Substitutions in a minibinder against a polyketide synthase dehydratase domain

The target was a polyketide synthase dehydratase domain-containing protein from Actinoalloteichus.

Target sequence: WLQPTGLSGNPGRLGLEASEHPLLGAVLGLAGSGDLALTGRVSLDSWPWLADHQVLGSVLVPGAALADLALYAGQQSGCPVLEELTLEAPLVLRENEKPTVQIVVEAGEDSGRSTINIHSRRTGDDDWVRHATGVLA

Starting binder sequence: SPKRDLTLRAESPEQLAMLAPGIDELIRRYNIEIVAELGGEEVFRVDSENFSDEEIERAFRRALRALQ

The predicted pose of the binder on its target:
Amino acid sequence: WLQPTGLSGNPGRLGLEASEHPLLGAVLGLAGSGDLALTGRVSLDSWPWLADHQVLGSVLVPGAALADLALYAGQQSGCPVLEELTLEAPLVLRENEKPTVQIVVEAGEDSGRSTINIHSRRTGDDDWVRHATGVLA
Amino acid sequence: SPKRDLTLRAESPEQLAMLAPGIDELIRRYNIEIVAELGGEEVFRVDSENFSDEEIERAFRRALRALQ
Repeated sequence: WLQPTGLSGNPGRLGLEASEHPLLGAVLGLAGSGDLALTGRVSLDSWPWLADHQVLGSVLVPGAALADLALYAGQQSGCPVLEELTLEAPLVLRENEKPTVQIVVEAGEDSGRSTINIHSRRTGDDDWVRHATGVLA
Repeated sequence: SPKRDLTLRAESPEQLAMLAPGIDELIRRYNIEIVAELGGEEVFRVDSENFSDEEIERAFRRALRALQ
């Protein structure tokens, strides 16, 4: 049995839309809910903003960096204003780690506002950790 | 582009400490006013017209000390 995912790094060949964002390289609309998911693997190398915040080879991802990701996701979903962002679990990036970050913009129905969630999962972990939740408009 | 407020909310001192780094870049990149809240109470408010790195740093340190 061949696994086709080993043949391409191009999101389009996997049924995903490509993104111009250096960290969030793939975009997917979820069937049923209409939510928009943005995803990518992140590292200290791929997030230059974080270089100035390293302590002993690790960095605590700043809330402003999470807000920057949320603003990008809002632009992709037609809700370009980030009204609020509530920080939750800290996101720590260590050397040689490339966790997957997933941002979900929930489809809004009545107010023109959408809920956004930011999660990450380390390679080999089963569970996602939520780092922030917010409101886009 | 019109200026909009972004409210950054923290519920603990550790979360509040996550807010200070990079605020200056976020303000410049998006031309927004940032309101930081801890437990529903405003801690500081800054934008590109009234930005002061030293004032932001002092506000964060004051808020963190108050929670020790």

All structures, and all judgments of whether binding rose, fell or held, were computed rather than measured.

1. The starting binder was the first template, and received R4->H + G22->W + I23->F. Its R4 lay against target V81 and formed a salt bridge with E83, while G22 and I23 only grazed the target around A64. The mutant ranked worse. H4 traded the salt bridge for a hydrogen bond to the backbone of target L82, W22 reached target W49, L50, P62 and A64, and F23 made no lasting contact. The added packing may not have repaid the lost charge pair.

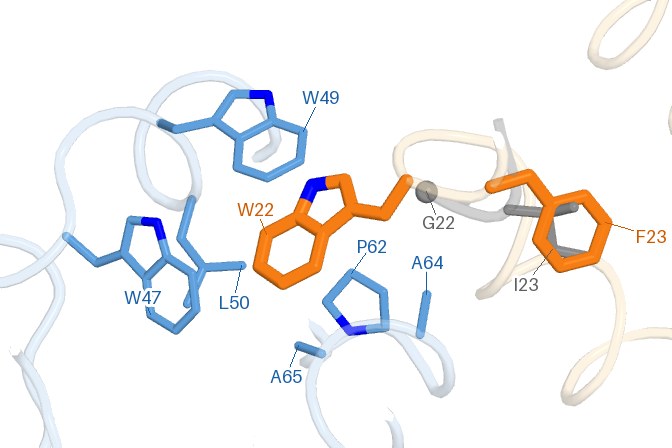
G22->W + I23->F near target W49, L50, P62 and A64, with old side chains gray, new ones orange and target residues blue. The close-ups each come from a single predicted structure, whose polar contacts are dashed; the description keeps to bonds found in a majority of the models.

2. I23->A + E25->D shortened two side chains in the binder's second helix, where I23 brushed target A64 and E25 rested on target W49. This mutant scored far below the template. The model could not place it reliably; perhaps the smaller residues supported the helix less well.

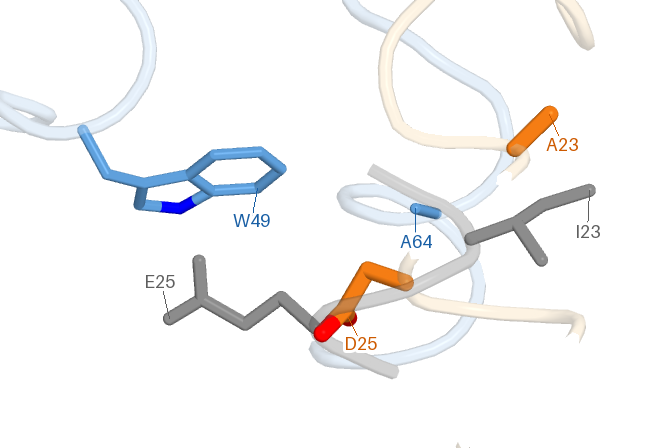
I23->A + E25->D beside target W49 and A64.

3. L6->F + L19->K + R29->M replaced a leucine against target L82 and E84, another against target L87, and an arginine paired with target D68. By the model, the mutant was much less likely to bind. Its position was uncertain, with crowding, a charge beside a nonpolar patch and a lost salt bridge all possible causes.

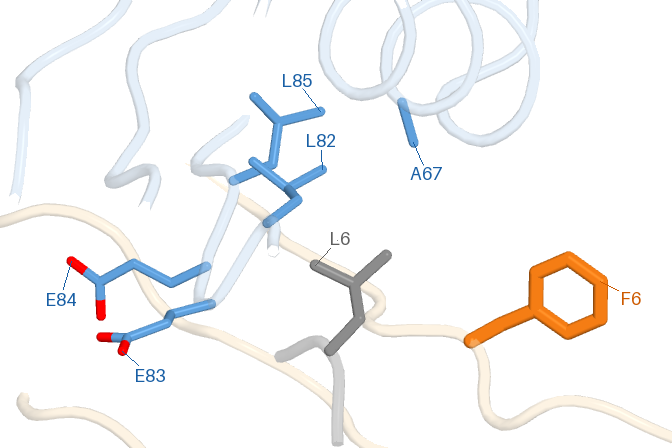
L6->F near target L82 and E84, superimposed on the template's pose.

4. In Q15->R + P21->R, the original glutamine hydrogen-bonded to the target backbone at L87 and E88, and the proline sat against target H53 and P62. The mutant came out far behind in the prediction. No dependable complex emerged, suggesting that one or both long, positive side chains fitted poorly.

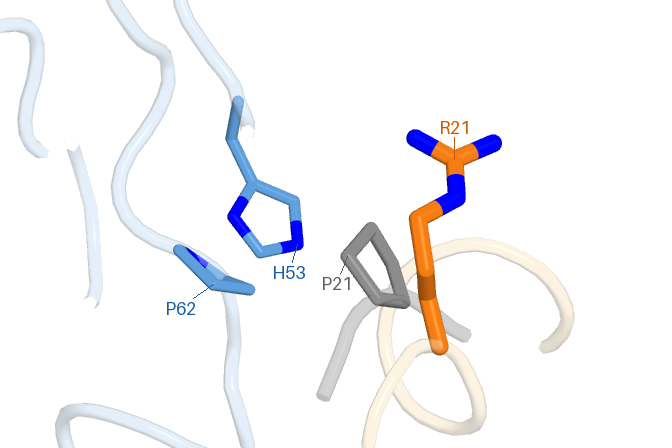
P21->R beside target H53 and P62.

5. L8->W + L26->I altered leucines that touched target L85 and the target helix at A64, A67 and D68, respectively. It ranked far worse, with no settled binding geometry. Tryptophan may have been too bulky, or beta-branched isoleucine poorly shaped for the space between the helices.

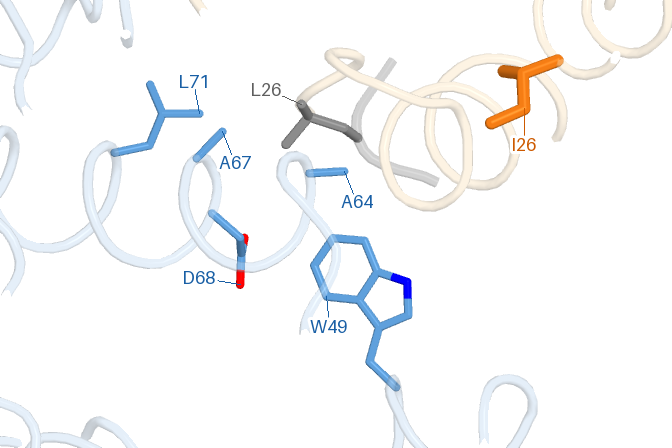
L26->I near target A64, A67 and D68, overlaid on the template's pose.

6. Before L19->I + Y30->H, binder L19 touched target L87, while Y30 hydrogen-bonded to target D68 and leaned on L71. The mutant scored about level with the template, which was retained. I19 still met target L87 and H30 kept the hydrogen bond, which probably explained the tolerance.

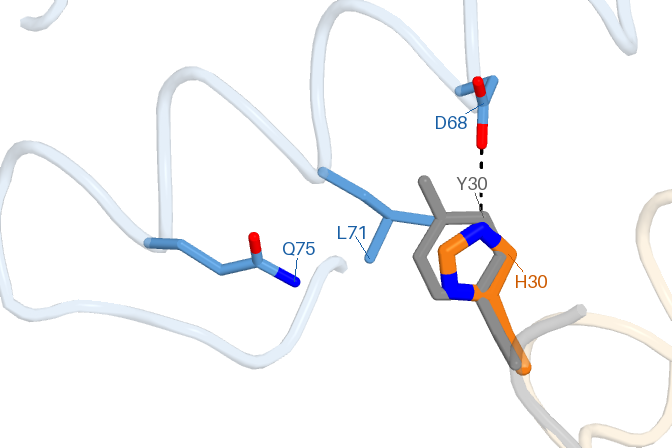
Y30->H among target D68, L71 and Q75.

7. R4->H + Y30->F changed the salt-bridge partner of target E83 and a hydrogen-bond donor to target D68. The mutant scored below the template. H4 and F30 still rested on target V81 and L71, respectively, but both polar interactions were gone, so packing alone seemed a poor replacement at one or both sites.

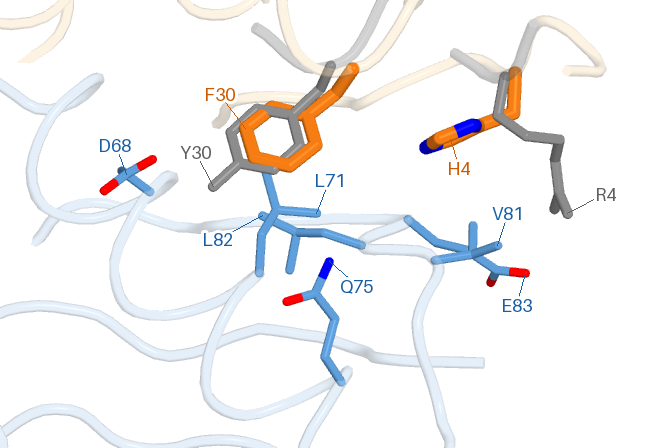
R4->H + Y30->F with target V81, E83, D68 and L71.

8. R4->E + L6->E put two acids on the binder's first strand, where the old residues covered target V81 through E84. This mutant ranked far worse and could not be placed with confidence. Repulsion from target E83 and E84 was a likely reason.

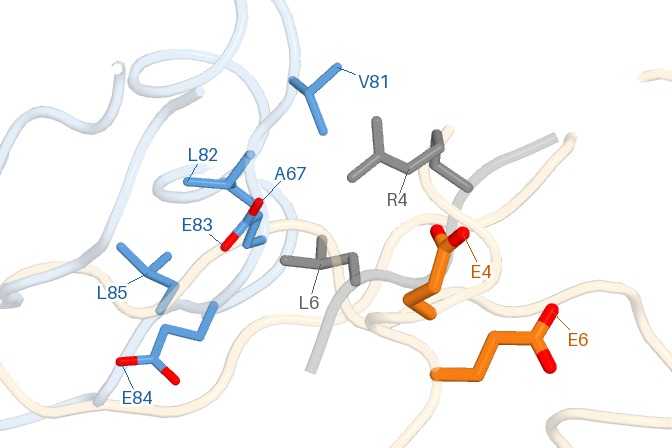
R4->E + L6->E along target V81 to L85, superimposed on the template's pose.

9. L19->V + P21->I + Y30->Q involved the binder's contacts with target L87, with H53 and P62, and with D68 and L71, in that order. It came out behind in the prediction. I21 kept proline's partners, but V19 only skimmed target L87 and Q30 made no hydrogen bond to target D68. That missing bond was a plausible cost, as in mutant 7.

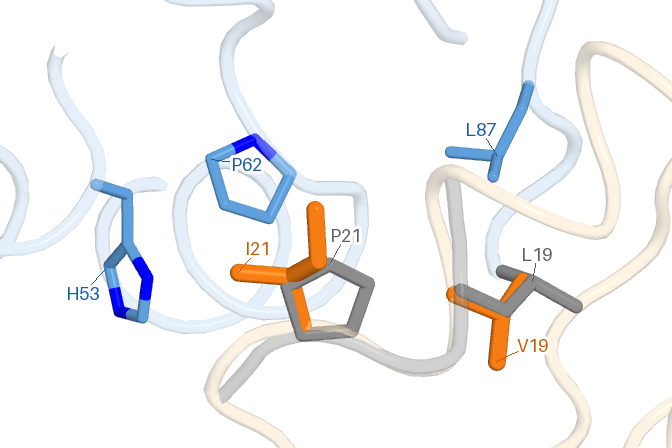
L19->V + P21->I near target L87, H53 and P62.

10. In R9->K + P21->E, the arginine had paired with target E84 and made backbone hydrogen bonds to L85 and L87; the proline had lain against target H53 and P62. The mutant ranked better and became the template. K9 preserved those bonds and also lay along target E84, while E21 kept proline's partners and added a hydrogen bond to target H53. Either gain could have helped.

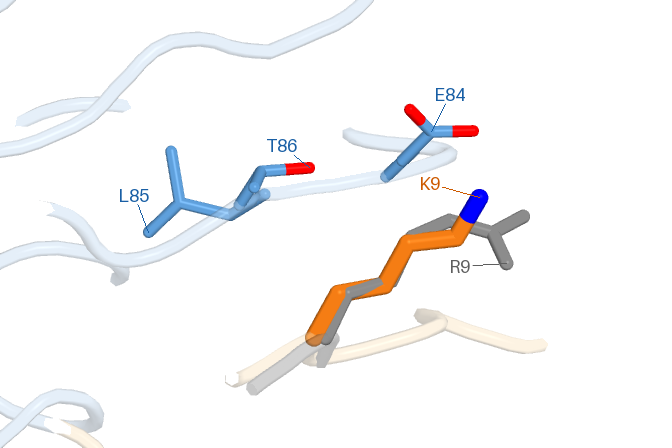
R9->K beside target E84, L85 and T86.

11. L8->F + M18->L exchanged nonpolar residues: L8 had touched target L85, and M18 had covered target L60, L87 and P90. The mutant scored above the template and replaced it. F8 reached target A67 and L87 as well as L85. L18 gave up target L87 but kept the other contacts and a backbone hydrogen bond to G63. Together they probably filled this hydrophobic surface better.

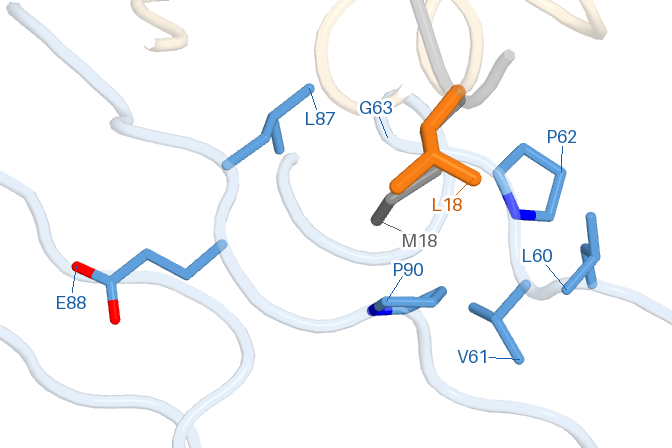
M18->L among target L60, G63, L87 and P90.

12. Y30->H + R61->E changed the tyrosine bonded to target D68 and a third-helix arginine with no lasting target contact. The mutant came out far behind in the prediction. H30 kept the hydrogen bond and E61 stayed off the target, so the contacts did not explain the result. Since mutant 6 had tolerated H30, the charge reversal or the altered template may have mattered.

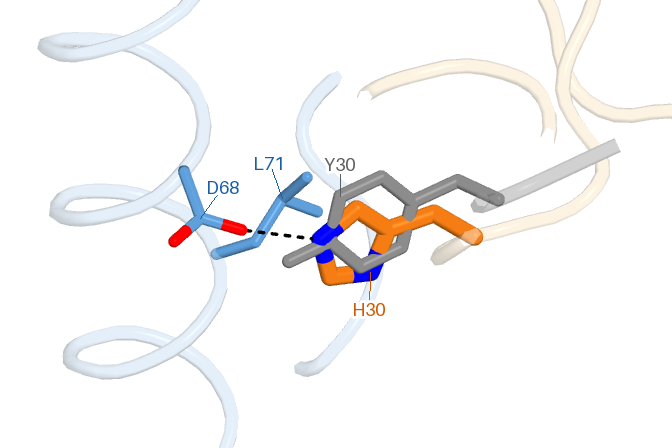
Y30->H beside target D68 and L71.

13. L18->Q + L19->M + L26->K replaced three leucines: L18 on target L60 and P90, L19 loosely near target L87, and L26 on target A64 and A67. The model rated this mutant much less likely to bind and found no convincing arrangement for it. Burying an amide or a charge against nonpolar surfaces was probably costly.

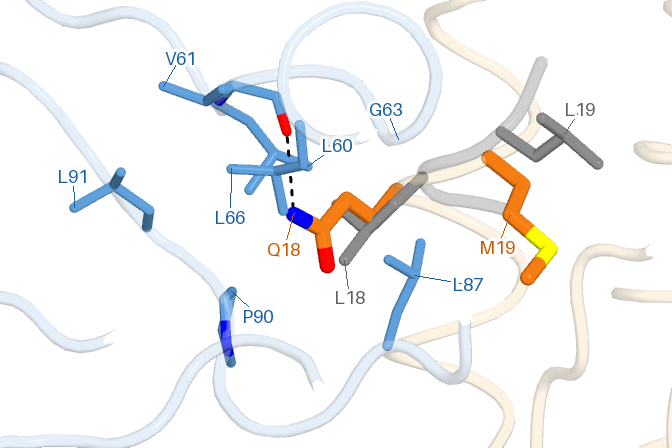
L18->Q + L19->M near target L60, G63, L87 and P90.

14. G22->T + Y30->F enlarged a loop glycine that grazed target A64 and removed the hydroxyl bonded to target D68. The mutant scored far below the template, and its placement was unreliable. Besides the loss of that hydroxyl, threonine may have restricted the loop's shape.

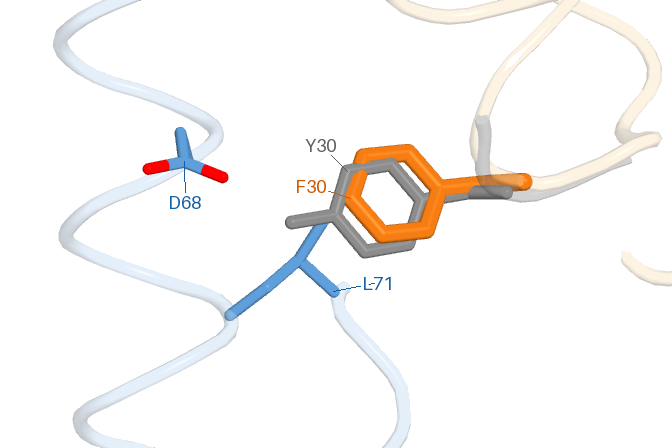
Y30->F beside target D68 and L71.

15. In T7->W + L19->I, the threonine had made backbone hydrogen bonds to target E83 and L85, while the leucine had lightly touched target G63, A64 and L87. The mutant ranked far worse, without a well-defined complex. I19 had been tolerated in mutant 6, so suspicion fell on tryptophan disturbing the strand pairing.

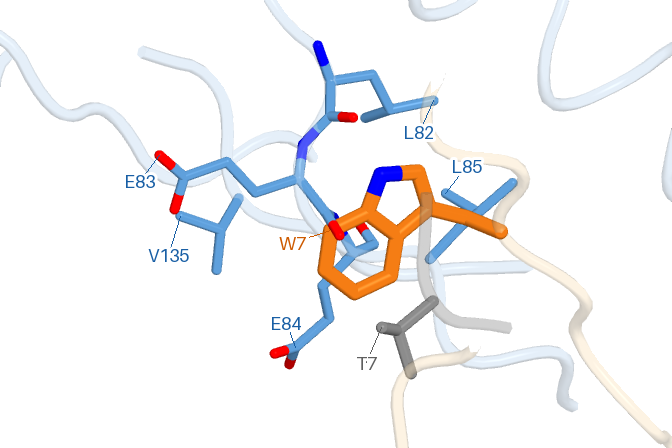
T7->W near target E83, E84 and L85, overlaid on the template's pose.

16. D5->A + F8->Y + K9->Q all lay in the binder's first strand. D5 had brushed target L82 and E83, F8 had covered target A67, L85 and L87, and K9 had paired with target E84. In the prediction the mutant came out far behind, with its orientation unresolved. A buried hydroxyl or the lost positive charge could have been responsible.

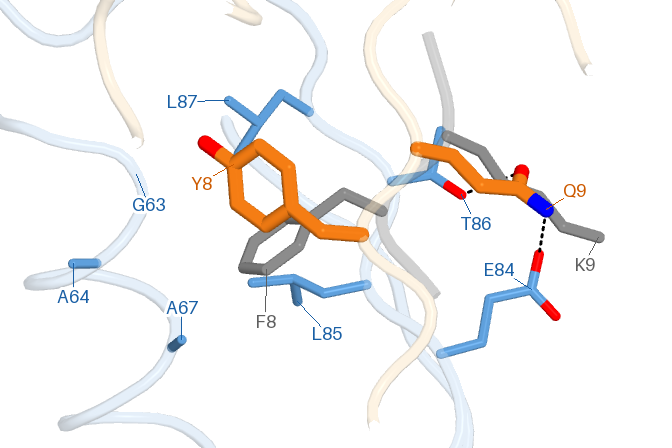
F8->Y + K9->Q with target A67, E84, L85 and L87.

17. L6->F + F8->L swapped the leucine against target L82 and E84 with the ring against target A67, L85 and L87. The mutant scored far below the template and yielded no trustworthy contacts. L8 had served in earlier templates, whereas F6 had also appeared in mutant 3, hinting that position 6 accommodated a ring poorly.

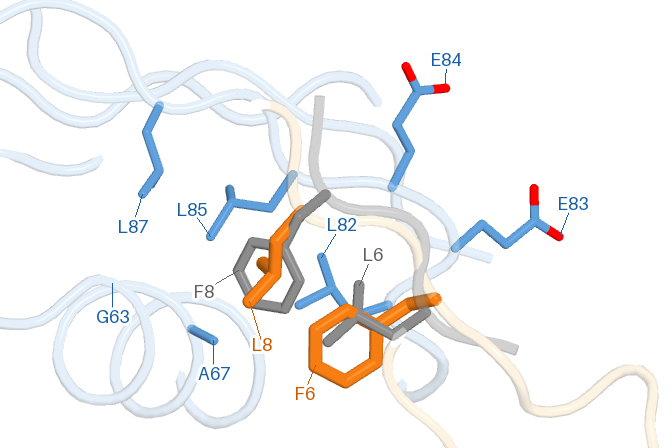
L6->F + F8->L near target A67, L82, L85 and L87.

18. A10->E + L18->V + R29->L changed an alanine at the edge of target L87, the leucine on target L60 and P90, and the arginine paired with target D68. By the model, binding was much less likely, and no clear docking position emerged. A charge near target L87, valine's shorter reach or the lost salt bridge might each have contributed.

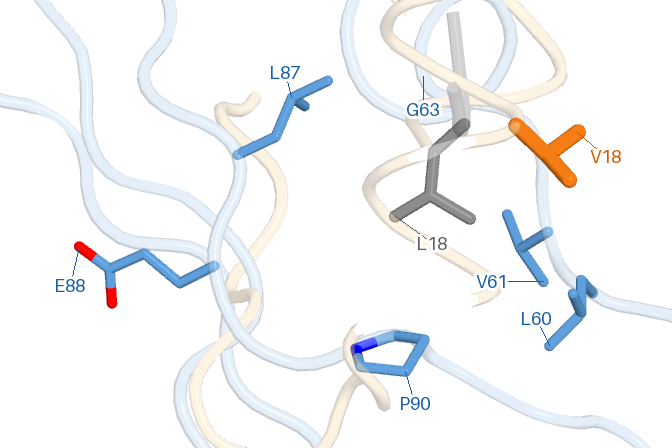
L18->V near target L60, G63 and P90, superimposed on the template's pose.

19. In L19->V + S48->A + D53->A, binder L19 had just grazed target G63, A64 and L87, and the other two residues had no lasting target contact. The mutant ranked better and became the template. V19 kept the same light contacts, and neither alanine engaged the target. Binder L26 regained target D68, while F8 slipped off target L87. These shifts did not explain the gain, which may have arisen within the binder's own fold.

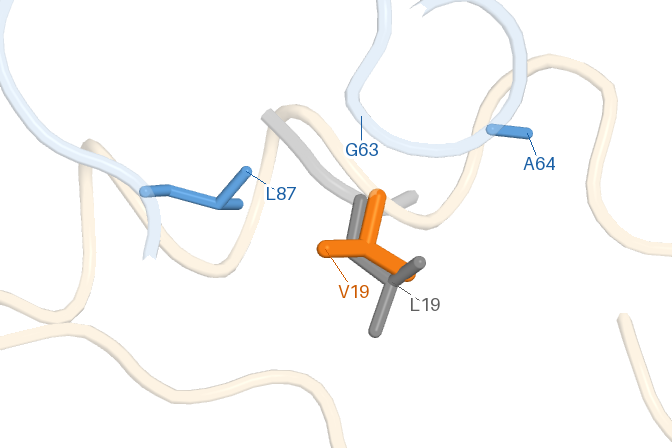
L19->V near target G63, A64 and L87.

Mutant 19 was the best design overall and ranked far better than the start. It carried L8->F + R9->K + M18->L + L19->V + P21->E + S48->A + D53->A.

Final binder sequence: SPKRDLTFKAESPEQLALVAEGIDELIRRYNIEIVAELGGEEVFRVDAENFSAEEIERAFRRALRALQ

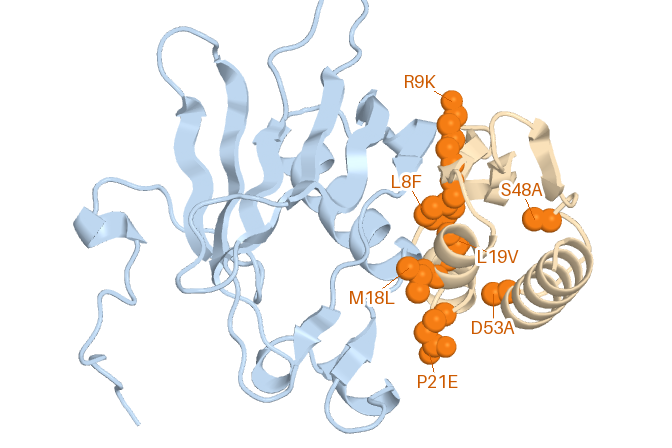
The final complex, with the target pale blue, the binder pale orange and side chains that differ from the start as orange spheres.

The predictions favored a binder strand paired through the backbone of T7 and K9 with target E83, L85 and L87. Positive side chains at binder positions 4 and 9 complemented target E83 and E84, although R4 also lay near the like charge of target R113. Nonpolar packing came from leucine at 6, phenylalanine at 8, leucine at 18 against target L60, and leucine at 26 against target A64 and A67. Around these, the favored polar contacts were binder Q15 to the backbone of target E88, binder E21 to target H53, and binder R29 and Y30 to target D68, with binder E25 resting on target W49.

The model disfavored mutants with acids at binder positions 4 and 6, rings at 6 or 7, tryptophan or tyrosine at 8, polar or beta-branched residues at 18 or 26, or the loss of a polar partner for target D68. Because every mutant combined substitutions, these preferences for individual positions remained inferences.